# Tuning a nanobody against trans-3-hydroxy-L-proline dehydratase

The target is trans-3-hydroxy-L-proline dehydratase (lhpH) from Colwellia psychrerythraea.

Target sequence: MTKNIAQAAVKFEQWQPKIEQESYLTINSLECHTGGEPLRIITSGFPVLKGNTILAKANDCKQNYDQLRRALMFEPRGHADMYGAIITDAERDDSHFGAVFIHNEGYSSMCGHAVIALTKTAVESGVVARTGDVTQVVIDVPCGQIYAMAYSHNNVVKHVSFQCVPSFVYAKDQQVEVDGIGMVQFDIAYGGAFYAYVQASSLGLSLVPEQQEKLIAYGRKIKQAIIPQFEINHPTTAELSFLYGVIFIDDSPNQDVHSRNVCIFADGELDRSPTGSGVSGRIALHHAKQQIVLNETITIESILASSFSVRAIETVCFAGFDAVIPEVTGDAYVCGKGQWFINAEDPLKYGFLLR

Starting nanobody, numbered sequentially rather than by an antibody scheme: QVQLVESGGGLVQAGGSLRLSCAASEYDFTNFAMAWFRRAPGKEREFVAAITPTGGKTYYADSVKGRFTISRDHAKNTVSLQMNSLRPEDTAVYYCAIKHGWGMDSTPDQYDYWGQGTRVTVSA

Backbone model:
Amino acid sequence: MTKNIAQAAVKFEQWQPKIEQESYLTINSLECHTGGEPLRIITSGFPVLKGNTILAKANDCKQNYDQLRRALMFEPRGHADMYGAIITDAERDDSHFGAVFIHNEGYSSMCGHAVIALTKTAVESGVVARTGDVTQVVIDVPCGQIYAMAYSHNNVVKHVSFQCVPSFVYAKDQQVEVDGIGMVQFDIAYGGAFYAYVQASSLGLSLVPEQQEKLIAYGRKIKQAIIPQFEINHPTTAELSFLYGVIFIDDSPNQDVHSRNVCIFADGELDRSPTGSGVSGRIALHHAKQQIVLNETITIESILASSFSVRAIETVCFAGFDAVIPEVTGDAYVCGKGQWFINAEDPLKYGFLLR
Amino acid sequence: QVQLVESGGGLVQAGGSLRLSCAASEYDFTNFAMAWFRRAPGKEREFVAAITPTGGKTYYADSVKGRFTISRDHAKNTVSLQMNSLRPEDTAVYYCAIKHGWGMDSTPDQYDYWGQGTRVTVSA
Repeated sequence: MTKNIAQAAVKFEQWQPKIEQESYLTINSLECHTGGEPLRIITSGFPVLKGNTILAKANDCKQNYDQLRRALMFEPRGHADMYGAIITDAERDDSHFGAVFIHNEGYSSMCGHAVIALTKTAVESGVVARTGDVTQVVIDVPCGQIYAMAYSHNNVVKHVSFQCVPSFVYAKDQQVEVDGIGMVQFDIAYGGAFYAYVQASSLGLSLVPEQQEKLIAYGRKIKQAIIPQFEINHPTTAELSFLYGVIFIDDSPNQDVHSRNVCIFADGELDRSPTGSGVSGRIALHHAKQQIVLNETITIESILASSFSVRAIETVCFAGFDAVIPEVTGDAYVCGKGQWFINAEDPLKYGFLLR
Repeated sequence: QVQLVESGGGLVQAGGSLRLSCAASEYDFTNFAMAWFRRAPGKEREFVAAITPTGGKTYYADSVKGRFTISRDHAKNTVSLQMNSLRPEDTAVYYCAIKHGWGMDSTPDQYDYWGQGTRVTVSA
């Protein structure tokens, strides 16, 4: 008995590139999502990135291979708001591996949804040997070293937690006039990236999928209005001194969770997850406002009602800031394996976006 | 770190043959074009041969066409240059080079990684 859906399907499945007639690049990936936010984990076929640090490797990709990022993030291989990670060698002797984060608009310094998916798949693939029901995974990323814990049940990773970088409030109770919207009040906090946090109800916004176009439009306008009026300076790393996005906050209709986040990042990308670095900055804000105590866990939903849990596990002083160390917990799912062909003769080989 | 190590050079009489090999480190080079360049004493590097990532197309400098054959082995991460009917003007240090992408390029500046070279001397 055939296992294919039809006799003809056997021949379609057997298709191979005509390598004597056409030039193909072949790229392989593991396809995941965390709370609905996609992660394309690029495992083979990509250039070997140069540099002694993950940040240097990301810069090498940006300078020398950015069109391959577009080929994998844009249509037809990717889609609007696509996200990926390029697996690299570790930067540090005590890390298991490194990752460069890519998306439609470029590169990220940190990505919590990606850490969750990478940790799950690293344990389930055997990149990191299991040490029981809980296995530690250590990942080098552009903003630093990430310690993650994979929680398994019956050899399946069910949850992942990770400790974030020192997270702190940068500015509170700011306001800016935004053309077409009016006066917008916001706080700025850092949880691996700088975000402006805005109460959605104050602008008549609802954090529901039906308003995604309005949320994106407002997020872009607010970000563009803030940038020329506020100087963002990372205390130790000049390359991180920028406002990455806007996070809209609102209550949740689910009484069992704390609230909802919707992050508009980069140039108008919408995070389907609650945003790991975003909830890290939020917990720093809540702690600084005396709204939570250490080790108090809150659950924050995305626009899709998927959730992360977050707590502040300790306080630290970071370059003169009163910071906390957040711990974020979430779930990832493997939804596919990909083999992607990029044909040299294809006029659309580097992709396109129709947004 | 990417390393390329050439081997197979040496002294040979005119009309003879040599086979050069280049072993690449354990990274995935599936999508890399591989090439051989050479530098004769007192001269600049010149292109010798290139092979596409898939191995389906090859390109040769006019001075070596018909005498040299480039090939690659994906399982071993190696590229080879079979050099037949050698001439004294083939005397040079031969370098292995690789680049990511489809293009075969005769310009050294287009190649990402280089070996240290292997010397070939062809006596009259």

Every structure here, and every gain, loss or tie, is a computed prediction rather than a measurement.

## Trial 1: G56D+K57T

With G56D+K57T in CDR2, the modelled interface deteriorates. In the starting nanobody, Gly56 only grazes the target's Ile19, and Lys57 has no consistent partner. The mutant cannot be placed reliably on the target, and those sparse contacts do not explain why. The loop may need glycine's flexibility, or the added negative charge may sit poorly near the target's Glu20, but neither mutation is tested alone. The starting design remains the incumbent, the best so far.

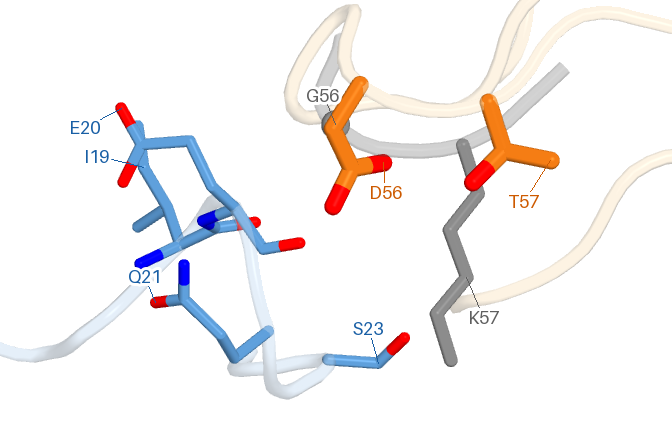
G56D+K57T beside target residues Ile19, Glu20, Gln21 and Ser23, with old side chains in gray, new ones in orange and the target in blue. In every panel, a dashed line is a polar contact in that particular model; the description keeps to bonds found in a majority of the models.

## Trial 2: T52S+H100Y

Pairing T52S in CDR2 with H100Y in CDR3 improves the modelled interface. The binder's Thr52 has no lasting contact, whereas the smaller Ser52 rests against the target's Glu22 and hydrogen bonds to it.

The binder's His100 hydrogen bonds to the backbone of target Gly45 and leans on Pro47. Tyr100 does the same while also packing against target Leu25, Gly45, Phe46 and the helical residues Tyr65 and Leu68. The binder's Asn31 stops packing against Gly45. The larger ring plausibly fills this mostly hydrophobic patch better, although the gain belongs to the pair. Both mutations are carried forward.

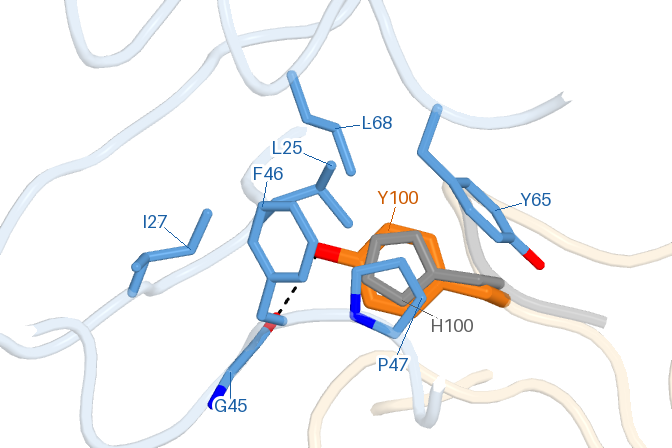
H100Y among target residues Leu25, Ile27, Gly45, Phe46, Pro47, Tyr65 and Leu68.

## Trial 3: N31A

N31A shortens a CDR1 side chain, and the modelled interface deteriorates sharply. The binder's Asn31 lies against target Leu25 and hydrogen bonds to the backbone of Thr26 and Gly45, bridging two separate stretches of the target chain. Alanine's methyl group cannot form such bonds, which may be why this variant finds no dependable binding position. The incumbent keeps Asn31.

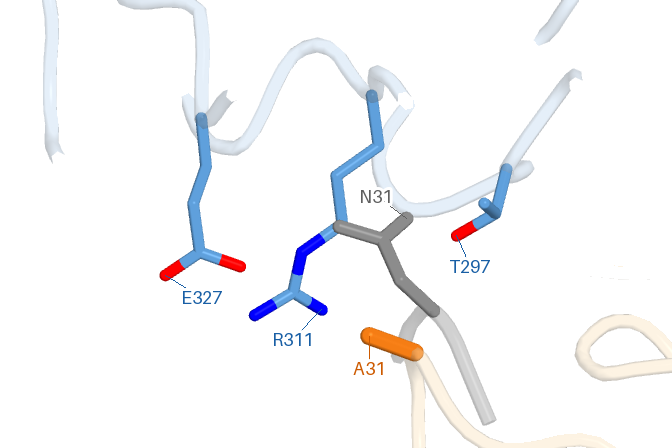
N31A, with the old binder laid onto the new pose, near target residues Thr297, Arg311 and Glu327.

## Trial 4: P53W

The CDR2 mutation P53W leaves the modelled interface about the same. The binder's Pro53 just brushes target Glu22, while Trp53 spreads across Glu22, Ser23, Tyr24 and Leu25 and hydrogen bonds to the Tyr24 backbone. The binder's Gln1 and Phe32 also pick up contacts with target Asp89 and Pro47, respectively.

CDR3 gives ground, however. Its Tyr100 loses target Leu25, and its Trp102 loses both its packing against Ser23 and its bond to the Ile342 backbone. The bulky ring seems to take over surface its neighbors already cover. Pro53 stays in the incumbent.

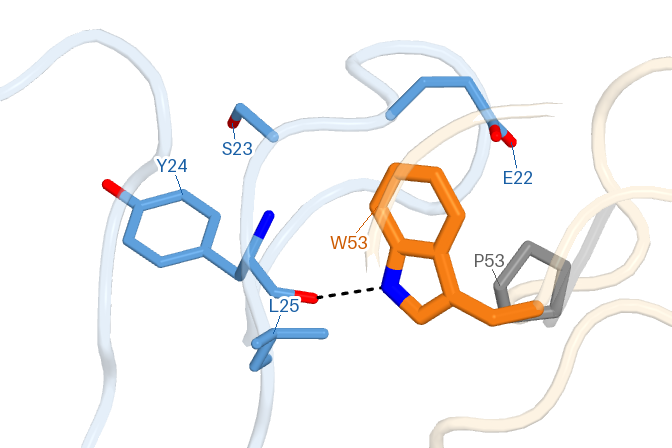
P53W alongside target residues Glu22, Ser23, Tyr24 and Leu25.

## Trial 5: Y27V+Y100H

When Y27V in CDR1 joins Y100H in CDR3, the modelled interface deteriorates badly. The binder's Tyr27 packs against target Val48 and Asp89 and hydrogen bonds to the latter, and valine has neither its reach nor its hydroxyl. Histidine returns a smaller ring to the patch around target Phe46 and Leu68.

No trustworthy pose emerges. Since the starting design docks with His100, losing Tyr27 probably contributes, but the two effects cannot be separated. Neither mutation is kept.

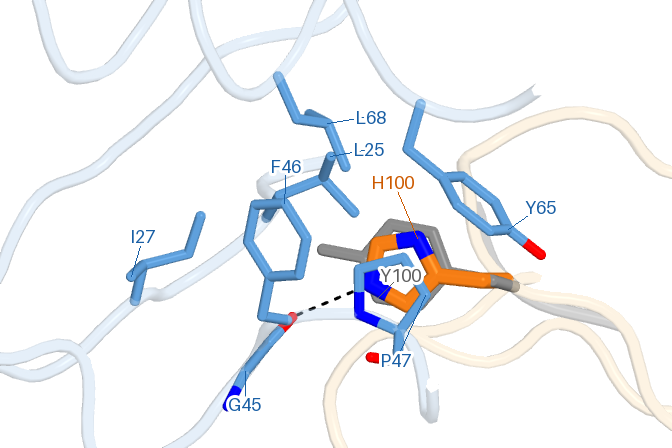
Y100H with target residues Leu25, Ile27, Gly45, Phe46, Pro47, Tyr65 and Leu68.

## Trial 6: Y100H+D112W

Y100H+D112W changes two CDR3 positions, and the modelled interface deteriorates by a wide margin. The incumbent's Asp112 hydrogen bonds to target Lys50 through its own backbone, which tryptophan could do in principle. Still, a large neutral ring removes a negative charge near that lysine and might reshape the loop, just as position 100 gives up tyrosine's broad packing. The mutant's placement is too uncertain to check these ideas, and the incumbent stands.

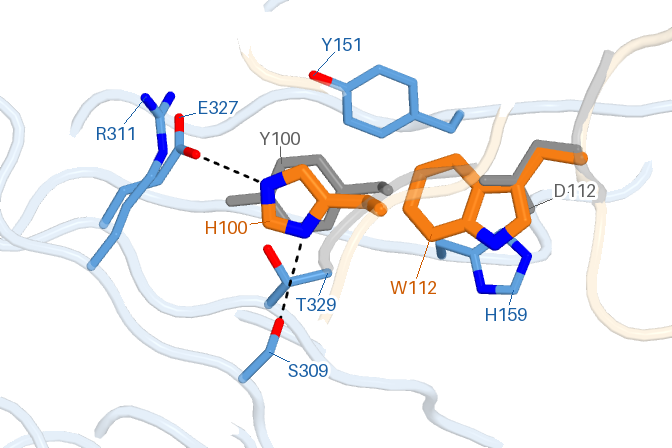
Y100H+D112W, with the old binder laid onto the new pose, near target residues Tyr151, His159, Ser309, Arg311, Glu327 and Thr329.

## Trial 7: P53K

With P53K in CDR2, the modelled interface improves. Where proline hardly reaches the target, Lys53 hydrogen bonds to the backbone of target Glu22 and Tyr24 and packs against Leu25. The binder's Trp102 loses its bond to target Ile342 and its contact with Asn343.

Lysine offers a slender hydrocarbon stem and an amino group well suited to backbone carbonyls. It may engage this stretch with less crowding than tryptophan causes. P53K joins T52S+H100Y in the incumbent.

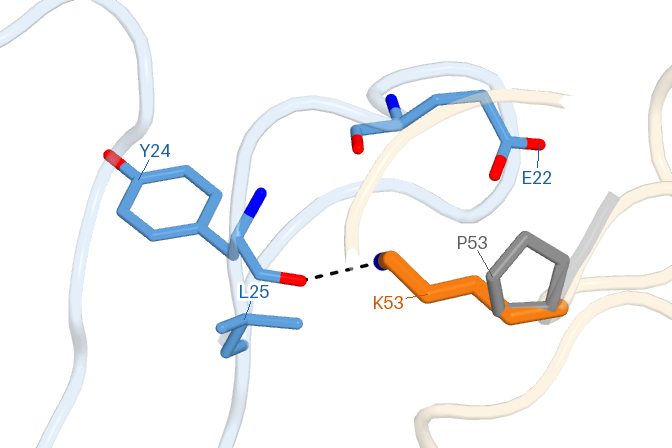
P53K next to target residues Glu22, Tyr24 and Leu25.

## Trial 8: T54N

After T54N in CDR2, the modelled interface is essentially unchanged. The binder's Thr54 touches target Ile19 and Glu22, hydrogen bonding to the backbone of the first and to the second as well. Asn54 keeps both partners, now bonding to Glu22 through its own backbone, and adds a bond to the backbone of target Gln21.

Nearby, the binder's Gly56 gains a backbone bond to Glu22, while its Lys57 loses contact with that residue. One small polar side chain appears to serve about as well as the other, and Thr54 stays.

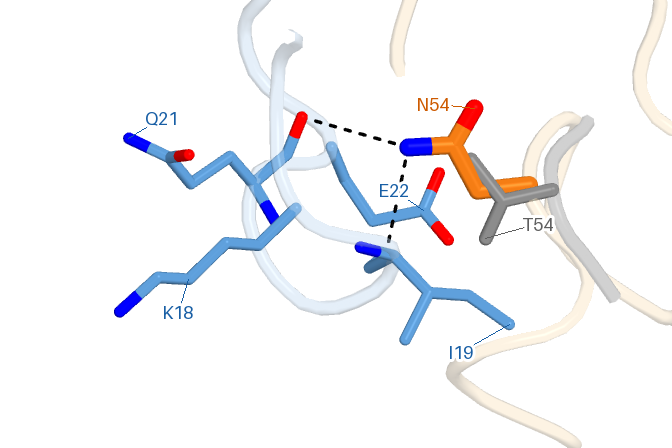
T54N beside target residues Lys18, Ile19, Gln21 and Glu22.

## Trial 9: F32Q

F32Q in CDR1 makes the modelled interface deteriorate. The binder's Phe32 only skims target Pro47 and Val48, and Gln32 holds no stable contact at all. Elsewhere, binder Asp28 loses its bond to the target's Gly45 backbone and binder Thr54 stops packing against Ile19, although Gly56 and Tyr100 on the nanobody gain contacts. The aromatic ring may help hold CDR1 in shape despite touching the target so lightly. The incumbent is retained.

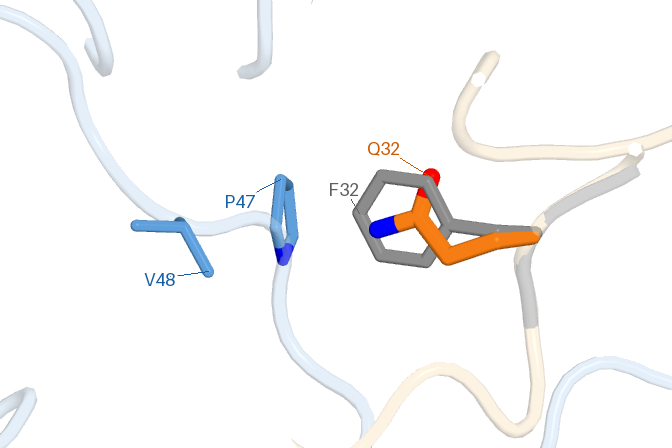
F32Q near target residues Pro47 and Val48.

## Trial 10: Y100N

Under Y100N in CDR3, the modelled interface deteriorates severely. In the incumbent, Tyr100 nestles against target Leu25, Phe46, Pro47 and Leu68 and bonds to the Gly45 backbone. With asparagine there, the nanobody has no convincing docked position. This mutation isolates position 100, and it suggests that a small polar group cannot stand in for a large ring on this hydrophobic surface. Tyr100 stays.

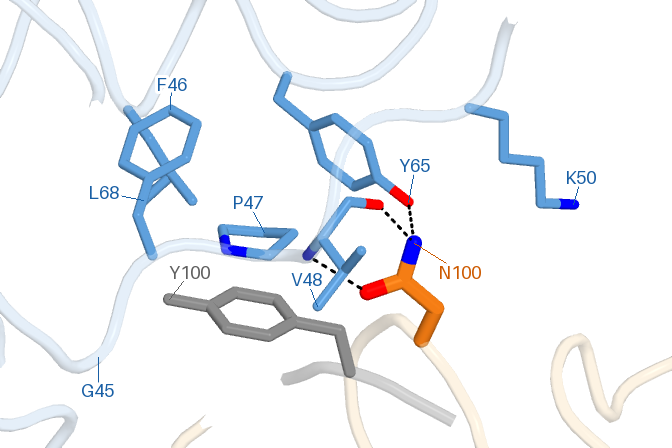
Y100N among target residues Gly45, Phe46, Pro47, Val48, Lys50, Tyr65 and Leu68.

## Trial 11: F32Y

F32Y adds a hydroxyl to a CDR1 ring, and the modelled interface improves. In place of phenylalanine's glancing contact with target Pro47 and Val48, Tyr32 makes a hydrogen bond to the Val48 backbone, with no contact lost elsewhere. Glutamine is polar too but makes no such bond, so the likely advantage is a rigid ring that holds the polar group at the necessary distance. F32Y enters the incumbent.

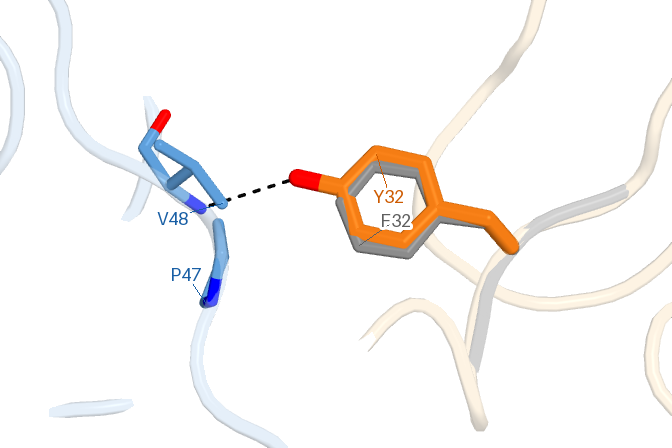
F32Y near target residues Pro47 and Val48.

## Trial 12: K53R+W102S

With K53R in CDR2 and W102S in CDR3, the modelled interface deteriorates. The binder's Arg53 keeps the bond to the backbone of target Tyr24 and packs against that residue, but lacks lysine's contacts with Glu22 and Leu25. Binder Ser52 also stops packing against Glu22.

The incumbent's Trp102 bonds to the backbone of target Ser23 and covers Ser23, Leu25, Ile342, Ala344, Lys349 and Tyr350, whereas Ser102 touches only Ser23. Both mutated positions thus let go of Leu25, a possible cause, though either mutation could be responsible. Neither is carried forward.

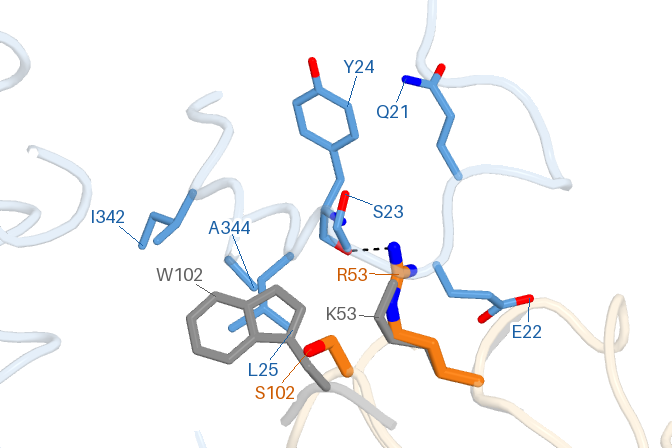
K53R+W102S with target residues Gln21 through Leu25, Ile342 and Ala344.

## Trial 13: W102I

W102I in CDR3 leaves the modelled interface roughly level. Ile102 gives up tryptophan's bond to target Ser23 and its reach to Ile342, Ala344, Lys349 and Tyr350, settling along Glu22 through Leu25. The binder's Gln1, Tyr32 and Tyr100 gain contacts, while its Ser52, Lys53 and Thr54 each lose some hold.

Tryptophan's wide footprint therefore looks replaceable, perhaps because isoleucine still supplies a hydrophobic surface for target Leu25. With no clear gain, the incumbent keeps Trp102.

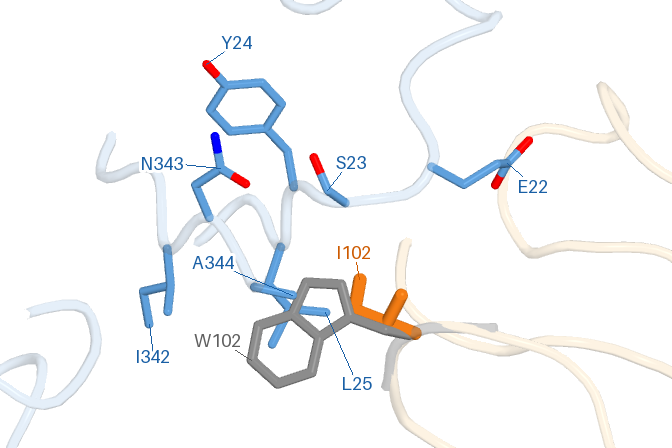
W102I with target residues Glu22 through Leu25 and Ile342 through Ala344.

## Trial 14: N31L

Following N31L in CDR1, the modelled interface deteriorates steeply. The binder's Leu31 rests against target Gly45 but lacks asparagine's contact with Leu25 and its bonds to the Thr26 and Gly45 backbone. Its neighbors loosen too: binder Asp28 loses target Ser44 and Gly45, and binder Tyr27 stops packing against Asp89. New contacts from the nanobody's Gln1, Gly56 and Tyr100 do not compensate.

Leucine is close to asparagine in size, so this result and N31A together point to the hydrogen bonding amide as what matters. Asn31 stays.

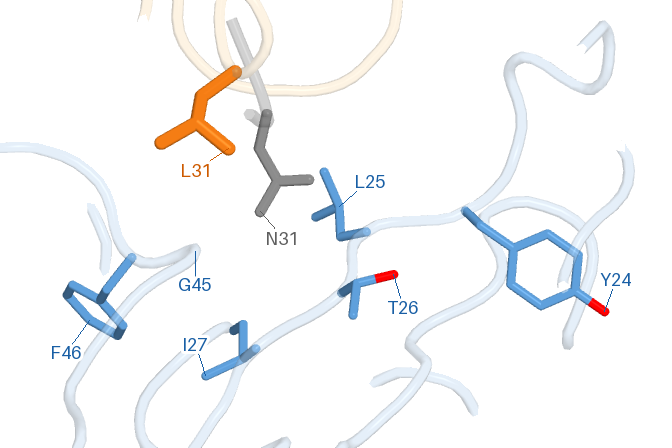
N31L among target residues Tyr24, Leu25, Thr26, Ile27, Gly45 and Phe46.

## The final design and what the target wants

The best design is the incumbent from trial 11, carrying F32Y+T52S+P53K+H100Y. Its modelled interface is far better than the starting one and is predicted with confidence.

Final sequence: QVQLVESGGGLVQAGGSLRLSCAASEYDFTNYAMAWFRRAPGKEREFVAAISKTGGKTYYADSVKGRFTISRDHAKNTVSLQMNSLRPEDTAVYYCAIKYGWGMDSTPDQYDYWGQGTRVTVSA

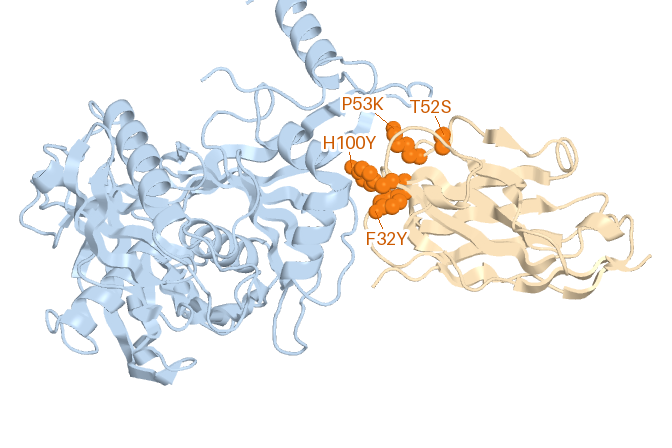
The whole final complex, with the target in pale blue, the binder in pale orange and the side chains that differ from the start as orange spheres.

The predictions favor a binder that hydrogen bonds to the target's backbone along Ile19 to Thr26 and Gly45 to Val48, while covering the hydrophobic patch around Phe46, Pro47 and Leu68. On the nanobody, the clearest preferences are asparagine at 31 to bridge those stretches and tyrosine at 100 to fill the patch. Tyrosine at 32 and lysine at 53 each bring a further predicted gain, apparently by reaching the target's backbone.

Binder position 54 accepts threonine or asparagine, and 102 accepts tryptophan or isoleucine. The nanobody's Ser52, Tyr27 and Asp112 look worth keeping, though they are tested only in pairs.

The predictions disfavor nonpolar replacements for Asn31, shrinking Tyr100 and trading the ring at 32 for glutamine, as well as the pairs G56D+K57T and K53R+W102S. Extra bulk, as with tryptophan at 53, brings no computed benefit when neighboring residues lose contacts in exchange.